# Editing a nanobody against a bacterial glutaredoxin

The target is a bacterial glutaredoxin, one of a family of small proteins known for thiol-disulfide exchange. The site in question combines helical surface, rich in leucine and methionine, with loops that carry lysine, histidine, arginine and glutamate.

Target sequence: MSGITIYTKKHCSYCVQAKVLLQSKEYLFHEISLEAHPELLLEVMERSGQRTVPQIFVGNQSVGGFTELFQKISNGEFDALIQPST

The binder is a 122-residue nanobody, starting from this sequence: QVQLVETGGGLVQPGGSLRLSCTASGFTVGSYTMYWVRQAPGKGLEWLSGIDADDGSTSYARSVKGRFTISRDNAKNTLYLQMNSLQPDDTAVYFCVKFGPDPETGNERLYWGQGTQVTVSS

This is the structural model for those sequences.
Amino acid sequence: MSGITIYTKKHCSYCVQAKVLLQSKEYLFHEISLEAHPELLLEVMERSGQRTVPQIFVGNQSVGGFTELFQKISNGEFDALIQPST
Amino acid sequence: QVQLVETGGGLVQPGGSLRLSCTASGFTVGSYTMYWVRQAPGKGLEWLSGIDADDGSTSYARSVKGRFTISRDNAKNTLYLQMNSLQPDDTAVYFCVKFGPDPETGNERLYWGQGTQVTVSS
């Protein structure tokens, strides 16, 4: 199963909503705060191709932000991303 | 409307100093986390320094720690980067960056200025 990582900041409504969504579906995830790790900010933007938070990854694959997460969970694509890889 | 205008760039000799200014409009500088970022010729973007929205705590990339100082003046709505002991590899376009909500979508995103050129050369 590929691991879920979410990059967040404080004062971020969509970060809260994304975490609530993941929790409501019982997905396990790791949160990385960009306040605690400001050096990762530009790397995350490059890997996602986006300049926003939250940013969600499954392993090395970019899911995008809250909107993309919500859409992929709703249409079943997110479960396909987290399928066992080993 | 969020607007960031960087000034203070220019040509400086190695070992010299410059102070960059970033004048903000459309928001209050002290209310948001802000960063300095640079892009050297032919290279990617490099995060340099940040100042926290809540407590004003500062952070620095290892490459500039001890030489650069981020600060702000909320009365002038201006962010600063004091750059000392400049070397040729500090040559870059320097950007002021705000991290805050997009009023149309609500996403937290980066707002960038146009940048100011710093050239360190004898």

All structures and binding changes here come from computation, not from measurement. Residues are numbered sequentially along each chain, not by an antibody scheme.

At the start, the binder's CDR3 loop lays Phe99 and Leu110 against the hydrophobic surface around target Leu41, while its Glu108 pairs with target Lys9. In CDR2, Asp52 and Asp54 both pair with target Lys10. Each mutant is made from the best design so far, called the baseline, and compared with it.

## D54T

Swapping Asp54 in CDR2 for threonine gives a poorer predicted binder. The aspartate forms a salt bridge with target Lys10 and rests against target His11, making a hydrogen bond to it. Threonine is neutral and branches close to the backbone, which may suit this spot badly, but the mutant has no reliable modelled pose to confirm that.

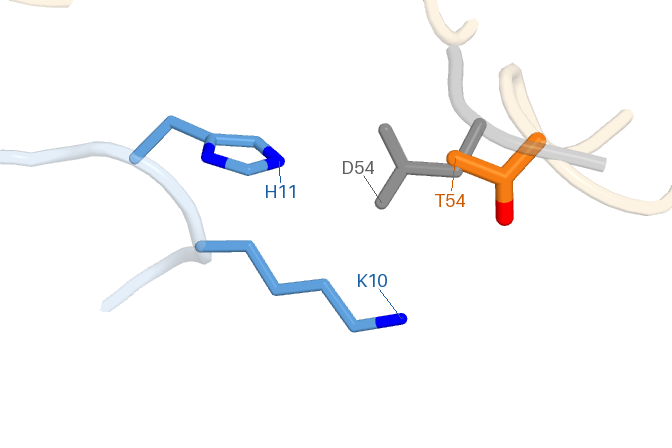
D54T beside target Lys10 and His11, with the old side chain in gray, the new one in orange and target residues in blue. Each close-up shows one of several predicted models, with close polar atoms joined by dashes; a bond that most other predictions lack is treated as absent in the text.

## D54Q

With glutamine at the same position, the nanobody is again a poorer predicted binder. Glutamine can form hydrogen bonds, but it is longer than aspartate and offers target Lys10 no charge. Its placement is too uncertain to read contacts from, and Asp54 stays.

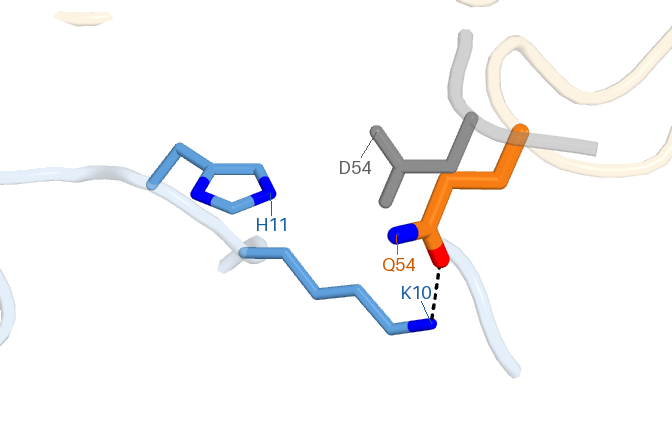
D54Q with target Lys10 and His11.

## D52E

The D52E mutant, also in CDR2, is a poorer predicted binder than the baseline. Asp52 forms a salt bridge with target Lys10, and glutamate keeps the charge while adding a methylene. No dependable pose emerges, though the result suggests that negative charge alone is not enough here.

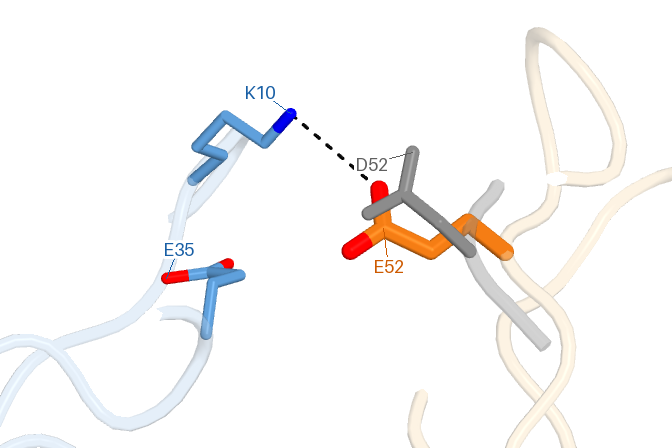
D52E with target Lys10 and Glu35.

## N107I

Replacing Asn107 in CDR3 with isoleucine makes a far better predicted binder, which becomes the baseline. Both side chains lie against target Tyr14 and Thr52, so the partners stay the same while the chemistry changes. An aromatic ring and a threonine methyl group probably suit a hydrocarbon neighbor better than an amide, which must give up water to pack there.

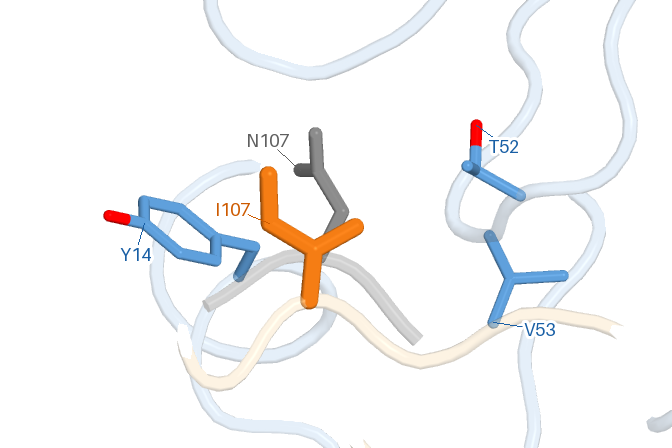
N107I among target Tyr14, Thr52 and Val53.

## T105A

Trimming Thr105 in CDR3 to alanine yields a poorer predicted binder. In this baseline the threonine only grazes target Tyr14, as does the alanine.

Elsewhere, binder Thr33 gains a hydrogen bond to target Glu35, and binder Gly106 a backbone hydrogen bond to Tyr14. Against that, binder Asp52 comes near the like-charged Glu35, and binder Val37 leaves target Leu42. These mixed shifts offer no clear explanation.

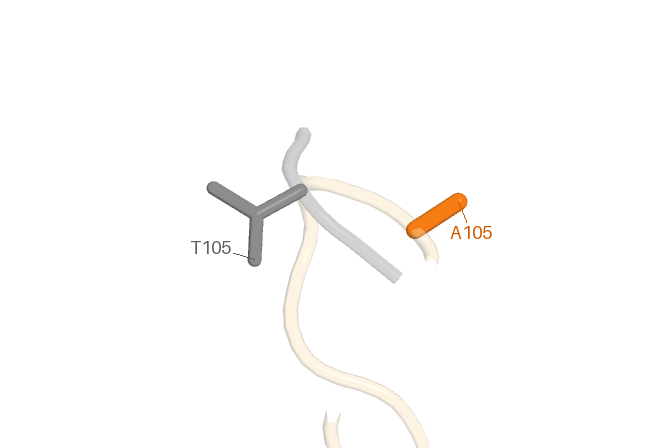
T105A, with no target residue close enough to draw.

## S59N

S59N, in CDR2, is about as good a predicted binder as the baseline and is not carried forward. Serine brushes target Pro38, and asparagine brushes both Pro38 and Glu35, so neither engages the target much. Binder Asp52 again ends up near Glu35.

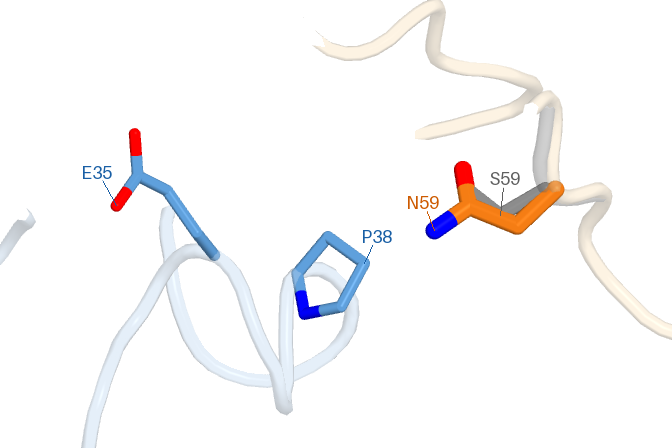
S59N with target Glu35 and Pro38.

## D54I

Isoleucine in place of Asp54 makes a far poorer predicted binder. It still leans on target His11, but the hydrogen bond to that residue and the salt bridge to target Lys10 are gone. Target Glu35 gains a hydrogen bond from binder Thr33 and a like-charged neighbor in binder Asp52. A bulky, greasy group may be costly beside this polar loop.

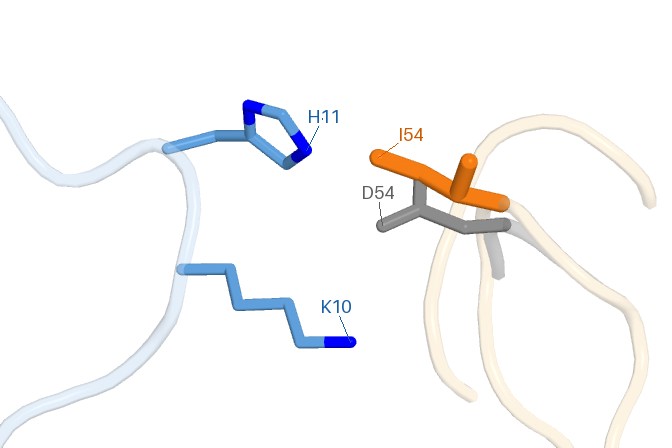
D54I with target Lys10 and His11.

## L110Y

The CDR3 edit L110Y produces a far poorer predicted binder. Leu110 nestles against target Leu41 and Met45, while its backbone forms a hydrogen bond with that of target Arg51. The mutant cannot be placed with confidence. Tyrosine's rigid, hydroxyl-tipped ring may not fit where leucine does.

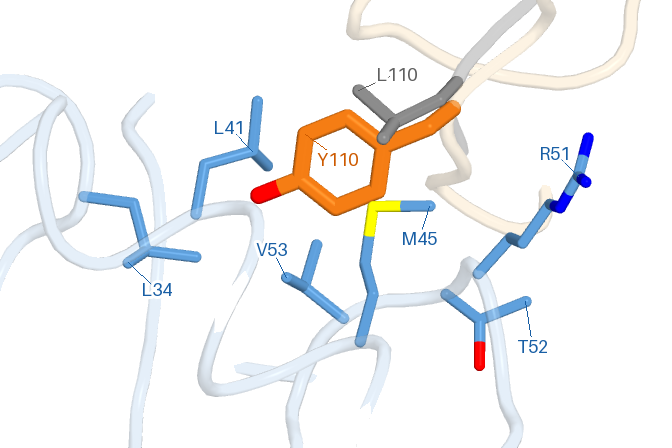
L110Y among target residues including Leu41, Met45 and Arg51.

## F99E

When Phe99 in CDR3 becomes glutamate, the result is a far poorer predicted binder. The phenyl ring contacts target Lys9, Leu34, Leu41 and Val53, a mostly hydrophobic set. There is no trustworthy pose for the mutant, but losing the ring and burying a charge would likely cost more than any attraction to Lys9 repays.

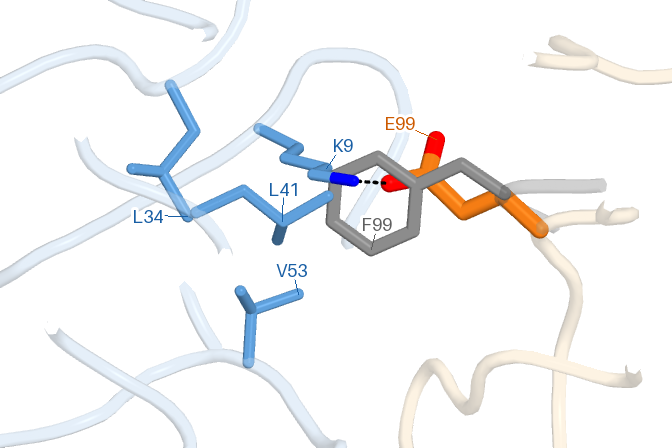
F99E with target Lys9, Leu34, Leu41 and Val53.

## E108L

Changing Glu108 in CDR3 to leucine also leaves a far poorer predicted binder. The glutamate lies against target Lys9, Cys12 and Val53, forming a salt bridge with Lys9 and a backbone hydrogen bond with Val53. Leucine could in principle keep the backbone bond but cannot pair with the lysine's charge. That is a plausible cause, although the mutant's binding mode is unresolved.

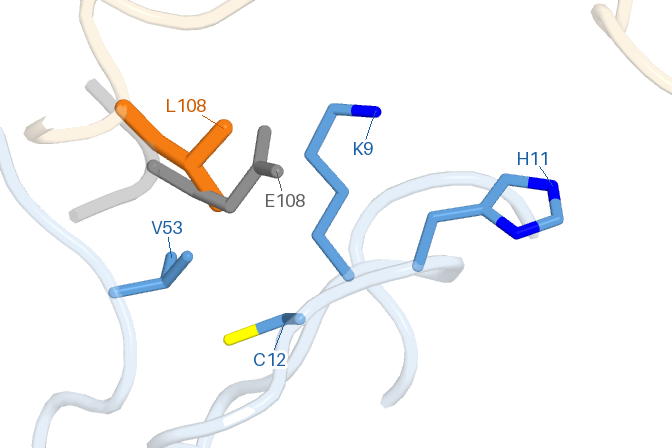
E108L with target Lys9, His11, Cys12 and Val53.

## T105R

Arginine at CDR3 position 105 gives a far poorer predicted binder. Like threonine, it hardly reaches target Tyr14, and the only other change is that binder Asp52 approaches target Glu35. That approach also occurs harmlessly in S59N, so the contacts do not explain the drop.

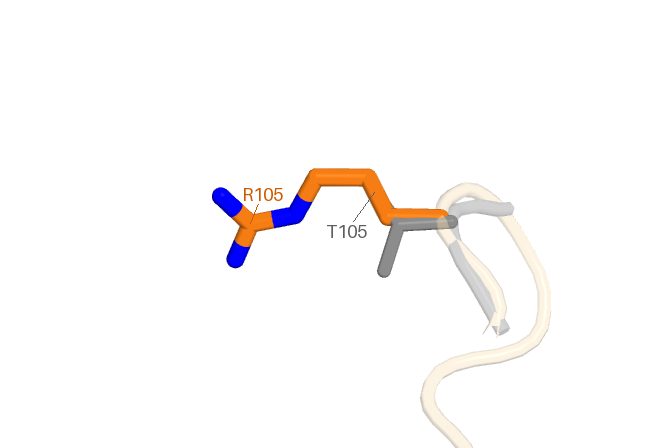
T105R, with no target residue near enough to be shown.

## L110K

The L110K mutant is a far poorer predicted binder, and Leu110 stays. Lysine would bring a positive charge to the hydrophobic surface of target Leu41 and Met45, close to the positive Arg51. It yields no convincing pose. Taken with L110Y, this suggests that the position needs both leucine's shape and its nonpolar character.

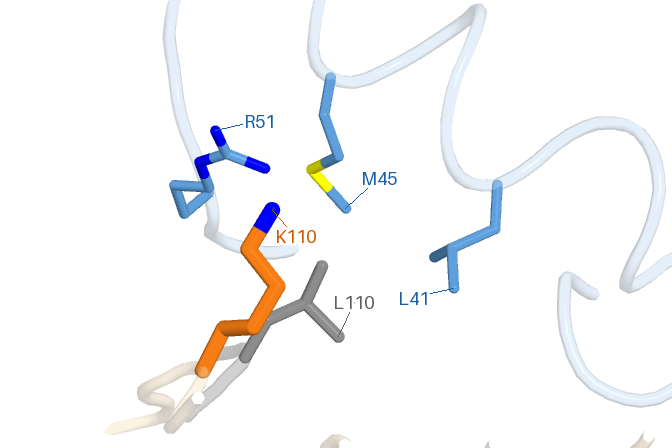
L110K laid onto the baseline's pose, with target Leu41, Met45 and Arg51.

## F99W

Enlarging Phe99 to tryptophan gives a better predicted binder, and the edit joins N107I in the baseline. The new ring keeps target Lys9, Leu41 and Val53 as partners and trades Leu34 for Thr52.

Other contacts adjust as well. Binder Trp47, Asp54 and Leu110 gain packing against target Glu39, Lys10 and Arg51 respectively, while binder Arg109 loses Thr52. The broader ring probably covers this patch more fully while preserving the hydrophobic character that glutamate removes.

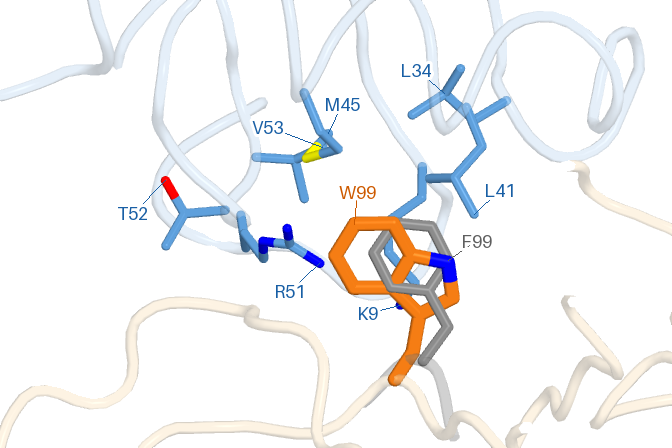
F99W among target residues including Lys9, Leu34, Leu41, Thr52 and Val53.

## D52L

With leucine replacing Asp52 in CDR2, the nanobody is a better predicted binder, so this edit is carried forward too. The position gives up its salt bridge with target Lys10 and sits against target Glu35 instead. Binder Thr33 now touches Glu35 and forms a hydrogen bond with it, and binder Tyr35 bonds to the backbone of target Leu34. Binder Val37 and Asp54 lose packing with target Leu42 and Lys10 respectively.

Several earlier mutants put Asp52 near Glu35, so removing the charge may relieve a repulsion. That reading also fits D52E, which keeps the charge and extends its reach.

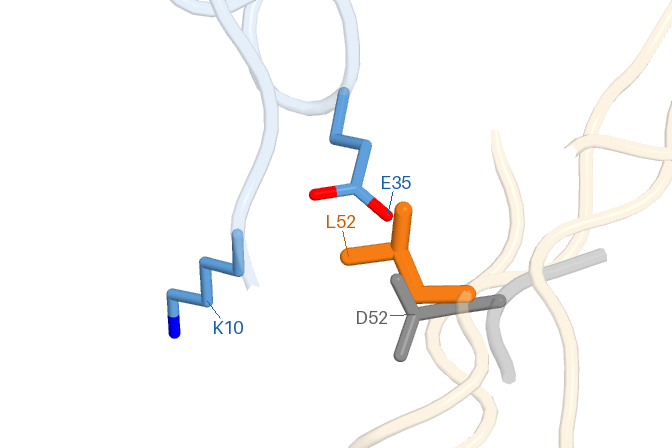
D52L with target Lys10 and Glu35.

## D54G

Reducing Asp54 to glycine makes neither a better nor a poorer predicted binder, and the baseline keeps aspartate. The salt bridge to target Lys10 and the hydrogen bond to target His11 vanish, and glycine makes no lasting contact of its own. Binder Trp99 picks up target Leu34.

Those polar bonds therefore look dispensable, at least in this baseline. Threonine, glutamine and isoleucine may suffer from adding an ill-fitting side chain, although they are tested in earlier baselines, which clouds the comparison.

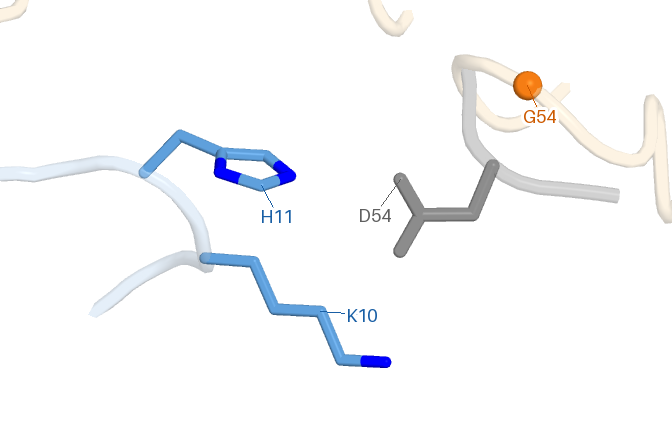
D54G with target Lys10 and His11.

## S59Q

Glutamine at CDR2 position 59 leaves predicted binding about level, and the edit is not kept. Where serine only skims target Pro38, glutamine packs against it and forms a hydrogen bond to the backbone of target Glu35. Losses elsewhere may cancel the gain: binder Thr33 and Trp47 stop packing against target Glu35 and Glu39 respectively, and binder Tyr35 loses its bond to target Leu34.

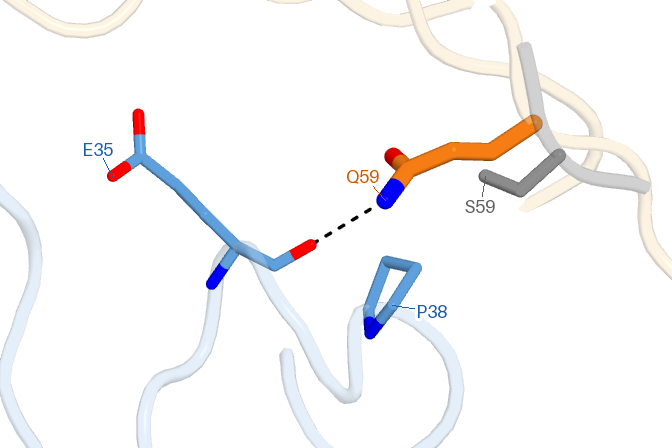
S59Q with target Glu35 and Pro38.

## The final design: D52L, F99W and N107I

The best design overall carries these three edits. It is a far better predicted binder than the starting nanobody, and its interface is modelled with confidence.

Final sequence: QVQLVETGGGLVQPGGSLRLSCTASGFTVGSYTMYWVRQAPGKGLEWLSGILADDGSTSYARSVKGRFTISRDNAKNTLYLQMNSLQPDDTAVYFCVKWGPDPETGIERLYWGQGTQVTVSS

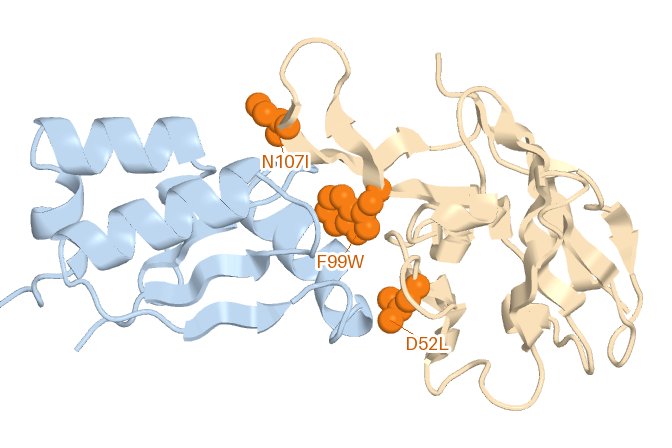
The whole final complex, with the target in pale blue, the binder in pale orange and the side chains that differ from the start as orange spheres.

## What this target wants from a binder

The predictions favor an interface carried by a largely hydrophobic CDR3. They prefer a large aromatic at binder position 99 against target Leu41 and Val53, isoleucine at 107 against target Tyr14 and Thr52, and leucine at 110 against target Leu41 and Met45. The charge to preserve is binder Glu108, opposite target Lys9. Binder Tyr35, Leu45, Trp47 and Trp112 add surrounding contacts, though no mutant tests them.

In CDR2, the predictions favor leucine over an acid at position 52, beside target Glu35. Position 54 accepts aspartate or, in the final background, glycine, while position 59 is indifferent among serine, asparagine and glutamine.

The edits to avoid, by these predictions, are glutamate at 99, lysine or tyrosine at 110, leucine at 108, and threonine, glutamine or isoleucine at 54. Binder Thr105 is also preferred over alanine and arginine, even though its slight contact with the target does not show why.